User: The target is a DUF2187 domain-containing protein from Vagococcus.

Target sequence: MLMMSNIEIGQVVEFKSDMLSCPAMGIVEKLYDNSCIVSVKEFHPEDDNKIHELISRIVVRYRDIQVQSSEVAVVA

Starting minibinder: SPELDALLEALPFTREGIERFIREVIRLFPGMSERQRRELRRRVMRFYEDTSQRGPESAVVAHLYRLQLRSIVRRVLREN

Modelled complex:
Amino acid sequence: MLMMSNIEIGQVVEFKSDMLSCPAMGIVEKLYDNSCIVSVKEFHPEDDNKIHELISRIVVRYRDIQVQSSEVAVVA
Amino acid sequence: SPELDALLEALPFTREGIERFIREVIRLFPGMSERQRRELRRRVMRFYEDTSQRGPESAVVAHLYRLQLRSIVRRVLREN
């Protein structure tokens, strides 16, 4: 972990979560002091039911973000 | 569990509300071991801290919070 730069809304992140079996990737939608809400865009098929249960949104601790892009994702 | 879902729907996202939620879950599931009860408290309080103790700002965020808390409770009950 380790490239702790400021996380921003719209940023693409790769993250882990206690809710998921495998790392996933998504777009940051909301910021809190120690966590953010991520809109999940890519995930392992093993997590399909859980992602559906969570309406593709997960509260992710900043410490669990493994990779972040400095560029903001283009939202379609 | 409709009883758990009702607790989640009524939950105010305050310290007092979260502490009451923990007690009510323990009451709903009296078979929980002492270890499970401690783990429930730890995970639920961690979730509360991770969201900065501010309530959800929209119905979508509130629904997300309830889903994640429900998942936490179910995981604790499964881990015996």

Expert: All structures and outcomes here are model predictions, and none is an experimental result.

User: The first mutant is Q68D, in binder helix 4. The starting design has no reliable placement on the target, so Gln68 has no known partners. Is the mutant predicted to retain less affinity?

Expert: Yes, it is predicted to retain less. Its placement is also uncertain, so contacts cannot explain the loss. The starting design remains the incumbent, the best so far.

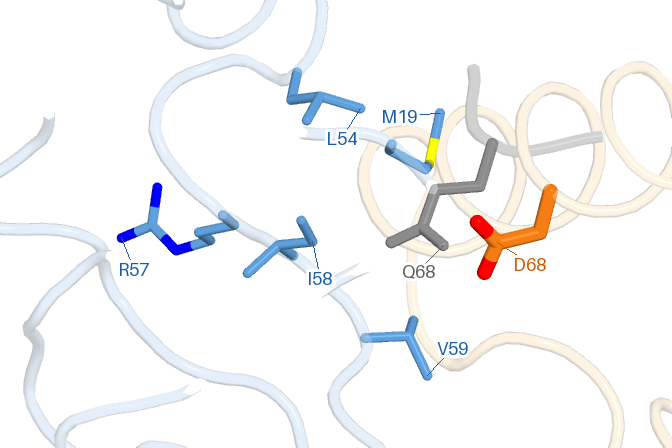
Q68D with target Met19, Leu54, Arg57, Ile58 and Val59, showing the old side chain in gray, the new in orange and target residues in blue. These views use one predicted model apiece and draw its polar contacts as dashes; the discussion ignores those that don't recur across predictions.

User: R75A shortens another helix 4 residue with no established contacts. Would you estimate that it strengthens, weakens or preserves binding?

Expert: It roughly preserves binding, by this estimate. The pose is still unresolved, so this says little about the arginine's role. Arg75 stays.

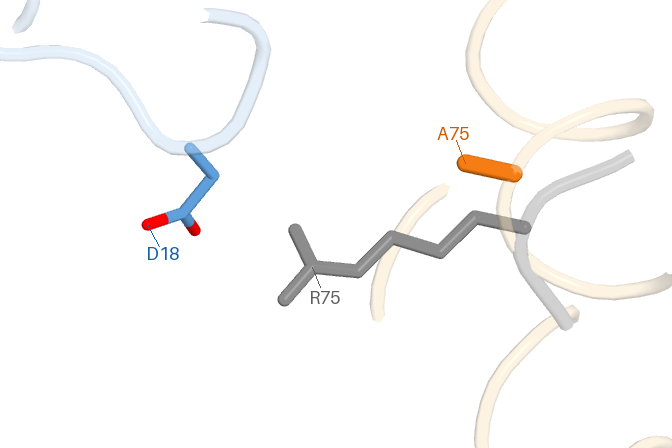
R75A with target Asp18.

User: R43I/R46K/E49Q changes three helix 3 residues, none with known partners. True or false: it would boost predicted affinity.

Expert: False; predicted affinity goes down. With simultaneous edits and no dependable pose, no single one can be blamed, and all are dropped.

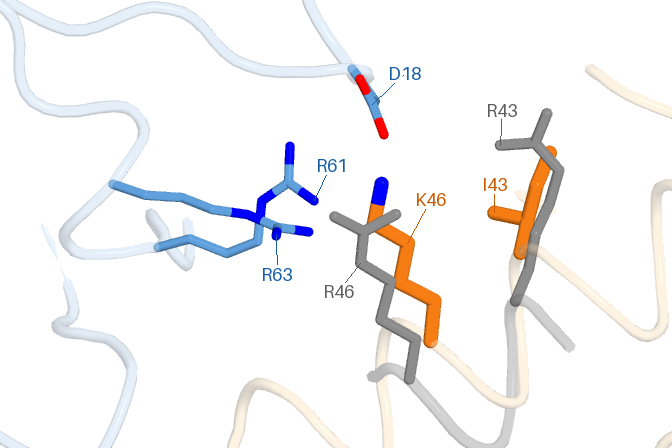
R43I and R46K with target Asp18, Arg61 and Arg63.

User: D50E lengthens an acidic side chain in helix 3 whose contacts are undetermined. Is it expected to hold less affinity than the incumbent?

Expert: Yes, less is expected. Charge is conserved, so length or shape may matter here, though the docking is too uncertain to show how.

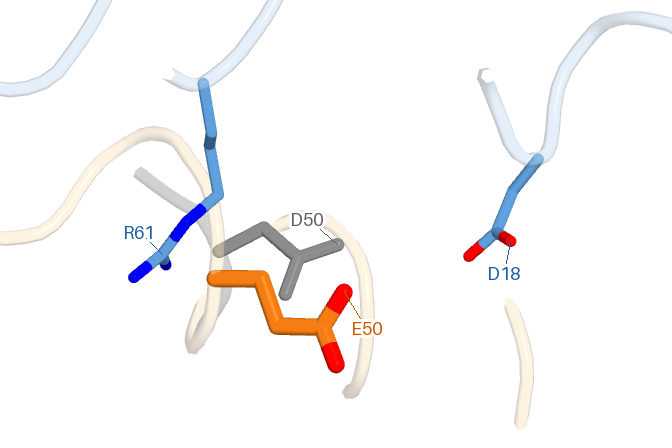
D50E with target Asp18 and Arg61, the old binder laid onto the new pose.

User: E57A removes an acid, also without assigned partners, from the binder loop before helix 4. What is your estimate of its effect on binding?

Expert: It weakens binding, by this estimate. The negative charge may be useful, but there is no trustworthy pose to confirm that.

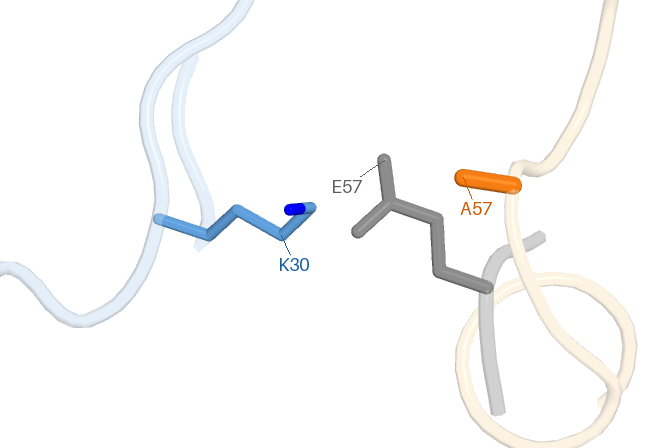
E57A with target Lys30.

User: D50P returns to Asp50, whose partners remain unknown. True or false: modelled affinity would rise.

Expert: False; it falls in the model, and the placement stays unclear. Proline removes both the charge and a backbone NH, and could distort the helix. Asp50 stays.

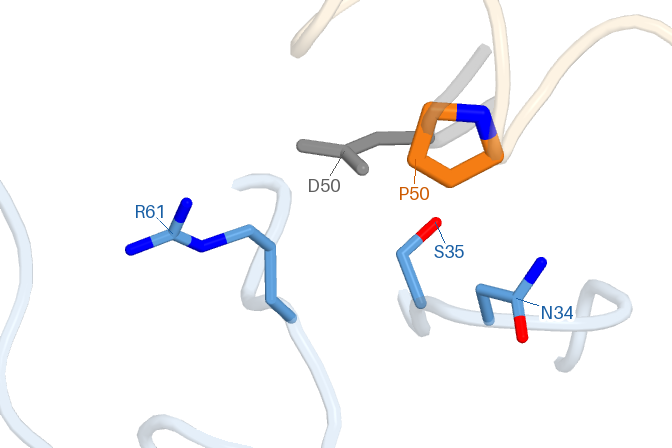
D50P with target Asn34, Ser35 and Arg61.

User: E57F puts an aromatic ring in place of Glu57, which still has no defined contacts. Is less affinity predicted?

Expert: Yes, the prediction is lower, again without a settled pose. Hydrophobic bulk apparently does not replace what the acid offers.

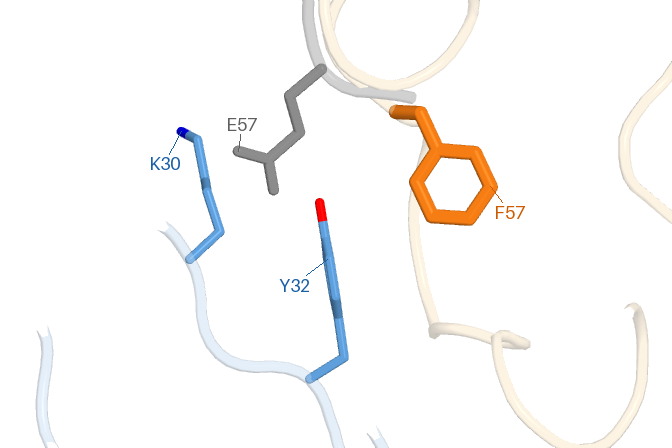
E57F with target Lys30 and Tyr32.

User: E57Q swaps that same glutamate for its neutral amide. Do you expect stronger, weaker or similar binding?

Expert: Weaker, by this estimate. The pose remains unreliable, but alanine, phenylalanine and the similarly shaped glutamine all lose ground, suggesting that charge matters at binder position 57.

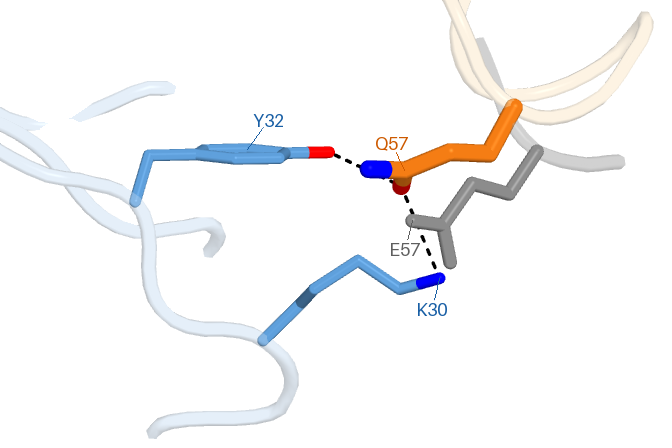
E57Q with target Lys30 and Tyr32.

User: Y65H changes a helix 4 tyrosine with no identifiable partners. True or false: it would raise predicted affinity.

Expert: True, predicted affinity goes up. The binder now takes a credible pose, with His65 hydrogen bonding to target Tyr32. The smaller ring may put a polar atom at a suitable distance from that tyrosine. This mutant becomes the incumbent.

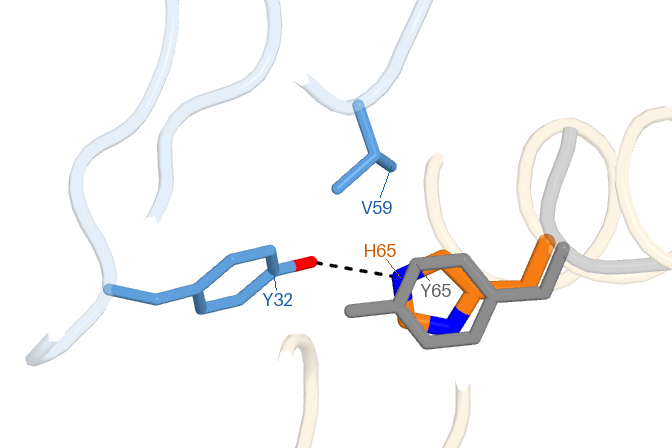
Y65H with target Tyr32 and Val59.

User: Next is T51I, in helix 3, where Thr51 rests against target Tyr32 and Val59. Does the mutant retain less computed affinity?

Expert: No, it is computed to hold far more. Ile51 lies against the same residues. It keeps threonine's branching but trades the hydroxyl for hydrocarbon, which probably suits this aromatic and aliphatic patch better. T51I joins Y65H in the incumbent.

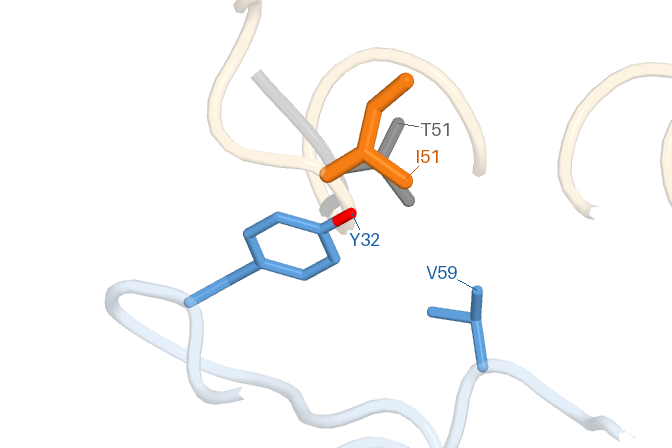
T51I with target Tyr32 and Val59.

User: R46K now comes alone. Binder Arg46 forms a salt bridge with target Asp18 while sitting near the like-charged target Arg61. What is your estimate for binding?

Expert: It weakens greatly, by this estimate. Lys46 loses the bridge and lies against Arg61, still positive beside positive. Elsewhere, binder Arg78 is no longer close to target Lys50, but any relief there is insufficient. Arginine's longer reach and broad charged tip probably serve this spot better, so Arg46 stays.

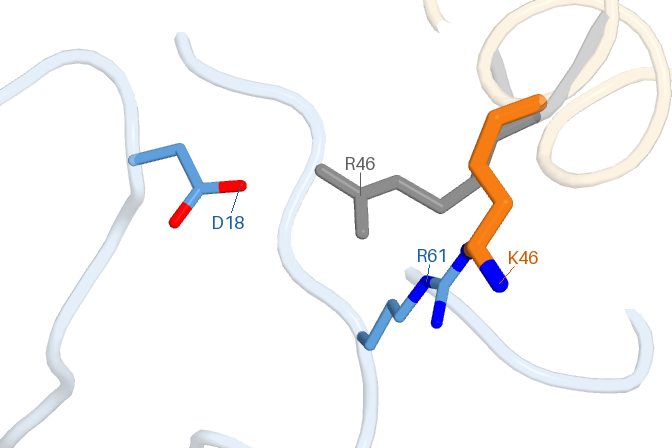
R46K with target Asp18 and Arg61.

User: S71A removes a helix 4 hydroxyl that hydrogen bonds to target Lys50. True or false: predicted affinity would increase.

Expert: False; predicted affinity stays about level. Ala71 only grazes target Met19, Lys50, Glu53 and Leu54. The hydrogen bond seems to add little, or alanine's preference for helices may offset its loss. The incumbent keeps Ser71.

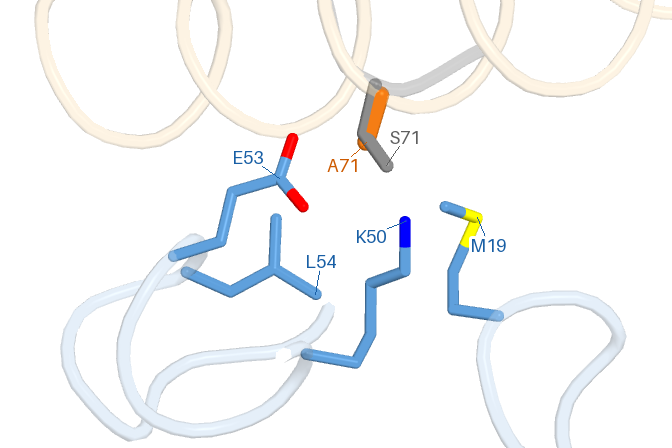
S71A with target Met19, Lys50, Glu53 and Leu54.

User: In E57D/H63Q/L64I, binder Glu57 starts out salt-bridged to target Lys30. In helix 4, His63 brushes target Ile55, and Leu64 sits against target Ile37, Ile55 and Arg57. Is the mutant predicted to retain less affinity?

Expert: No, it is predicted to hold more. Asp57 keeps the bridge to Lys30, consistent with the earlier hint that this position wants an acid. Gln63 still only brushes Ile55, while Ile64 keeps Ile37 and Arg57 but no longer presses on Ile55. These contacts do not explain the gain, and no edit can be credited alone. All three enter the incumbent.

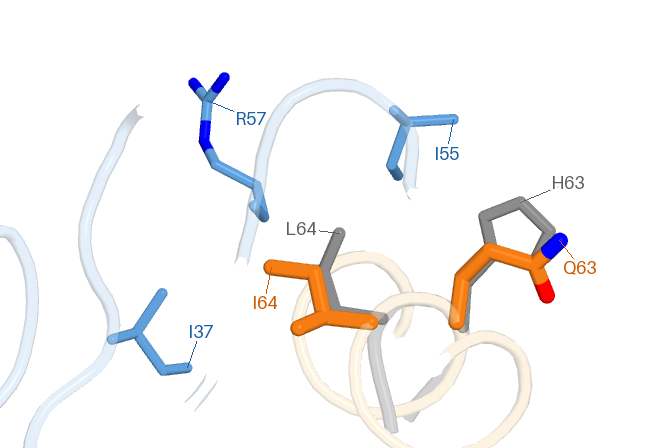
H63Q and L64I with target Ile37, Ile55 and Arg57.

User: Consider I51M/S71G/R75K. Binder Ile51 leans on target Tyr32 and Val59, Ser71 hydrogen bonds to target Lys50, and Arg75 to the backbone of target Asp18. Would you estimate that binding strengthens, weakens or holds?

Expert: It weakens sharply, by this estimate. Met51 gives up the hydrophobic patch and merely skims target Ser35. Gly71 and Lys75 lose their hydrogen bonds, keeping only faint contact, and binder Ser52 loses its bond to the backbone of target Asp33. Lost packing and a glycine-loosened helix are both plausible causes, but the effects cannot be separated. The incumbent stands.

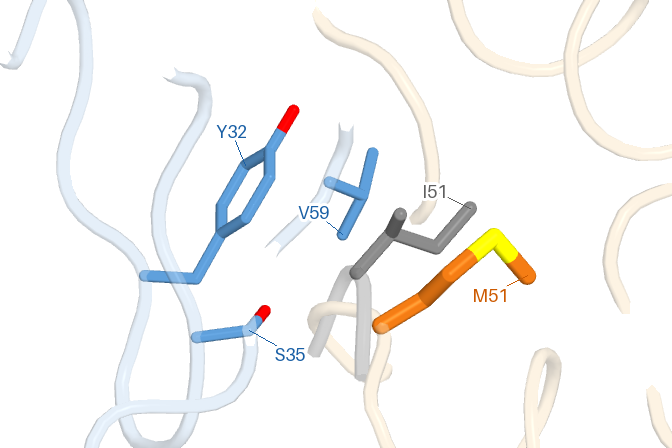
I51M with target Tyr32, Ser35 and Val59.

User: Q68G/R70E/R74Y lies wholly in helix 4. Gln68 nestles against target Met19 and Val59 and hydrogen bonds to the Val59 backbone. Arg70 lightly touches target Glu53, and Arg74 forms a salt bridge with it. True or false: modelled affinity would improve.

Expert: False; modelled affinity drops steeply. Gly68 only grazes target Met19 and Leu54, and neither Glu70 nor Tyr74 keeps a steady contact. Binder Gln63 gains packing against target Ile55, which does not compensate. The mutant sheds the backbone bond and salt bridge while putting an acid near Glu53, and any of these could contribute. None of the edits is kept.

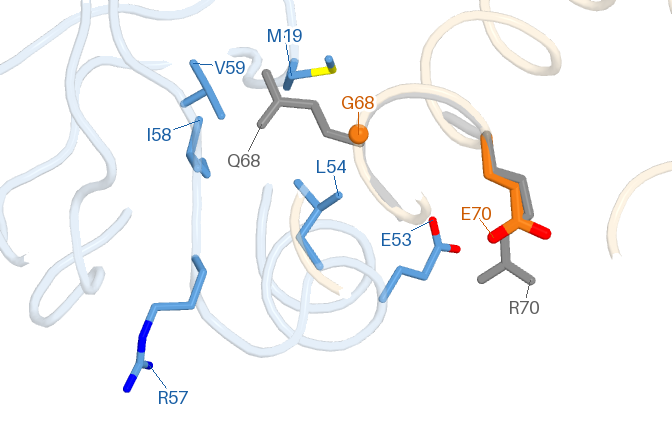
Q68G and R70E with target Met19, Glu53, Leu54, Arg57, Ile58 and Val59.

User: V61W enlarges a helix 4 valine that sits against target Lys30 and Ile37. Is less affinity expected than for the incumbent?

Expert: Yes, far less is expected. Trp61 keeps those partners and adds target Glu29. Binder Ser52 gains packing with target Asp33, and Gln68 a hydrogen bond to the backbone of target Arg57, but Ile51 comes away from target Val59. The large ring probably shifts the binder, spoiling a fit that the added contacts cannot replace. Val61 stays.

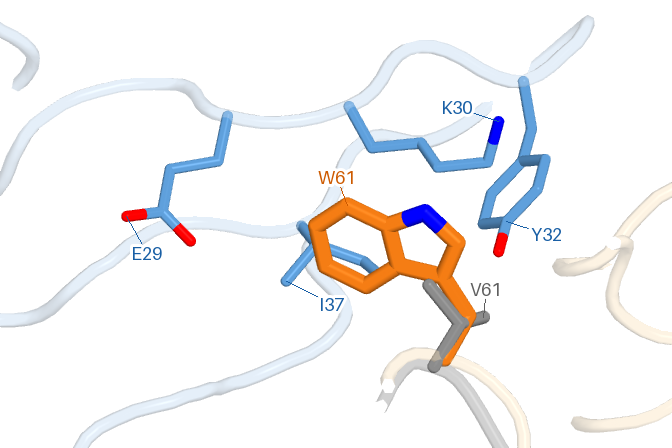
V61W with target Glu29, Lys30, Tyr32 and Ile37.

User: L67Y replaces a helix 4 leucine lying against target Leu54 and Ile55. What is your estimate of the effect on binding?

Expert: It weakens binding greatly, by this estimate. Tyr67 keeps only Ile55. Binder Gln68 picks up Leu54, but Ser71 loses its bond to target Lys50, and Arg75 comes close to that lysine's like charge. The rigid ring probably fits these aliphatic residues poorly and nudges the helix. Leu67 stays.

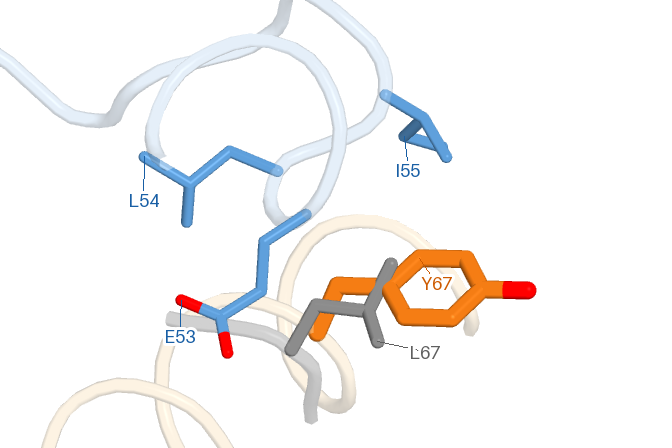
L67Y with target Glu53, Leu54 and Ile55.

User: Which design is best overall?

Expert: The incumbent carrying T51I/E57D/H63Q/L64I/Y65H. It has a confidently modelled interface and is predicted to bind far better than the starting design.

Final sequence: SPELDALLEALPFTREGIERFIREVIRLFPGMSERQRRELRRRVMRFYEDISQRGPDSAVVAQIHRLQLRSIVRRVLREN

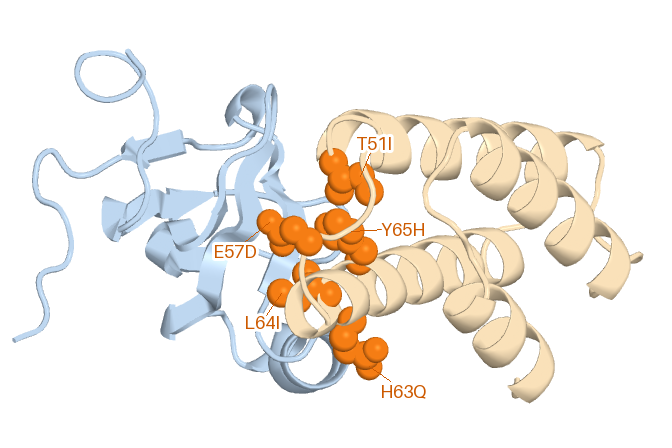
The whole final complex, with the target in pale blue, the binder in pale orange and side chains that differ from the start as orange spheres.

User: What does this target want from a binder?

Expert: The predictions favor modestly sized hydrophobic side chains over its strands and the neighboring nonpolar residues. Binder Ile51 against target Tyr32 and Val59 is the clearest case. Val61 covers target Lys30 and Ile37, Ile64 meets Ile37 and Arg57, and Leu67 meets Leu54 and Ile55. Binder Phe47 and Ile72, both unedited, cover target Val59 and Met19 respectively.

Among polar groups, they favor histidine at binder position 65 for target Tyr32, an acid at 57 for target Lys30, and glutamine at 68 for the target Val59 backbone. Aspartate is preferred at 50, where it lies against target Arg61 and makes a backbone hydrogen bond to target Ser35. Arginine beats lysine at 46, although its bridge to target Asp18 is absent from the final model. Binder Ser52 and Arg75 bond to the target backbone, and Arg74 pairs with target Glu53, but their individual worth is unsettled. Position 71 tolerates serine or alanine.

The predictions argue against large aromatics at binder positions 61 and 67, neutral residues at 57, glutamate or proline at 50, and aspartate at 68, though the evidence on those last three positions comes from uncertain poses. Glycines in helix 4 are also suspect, but appear only alongside other edits.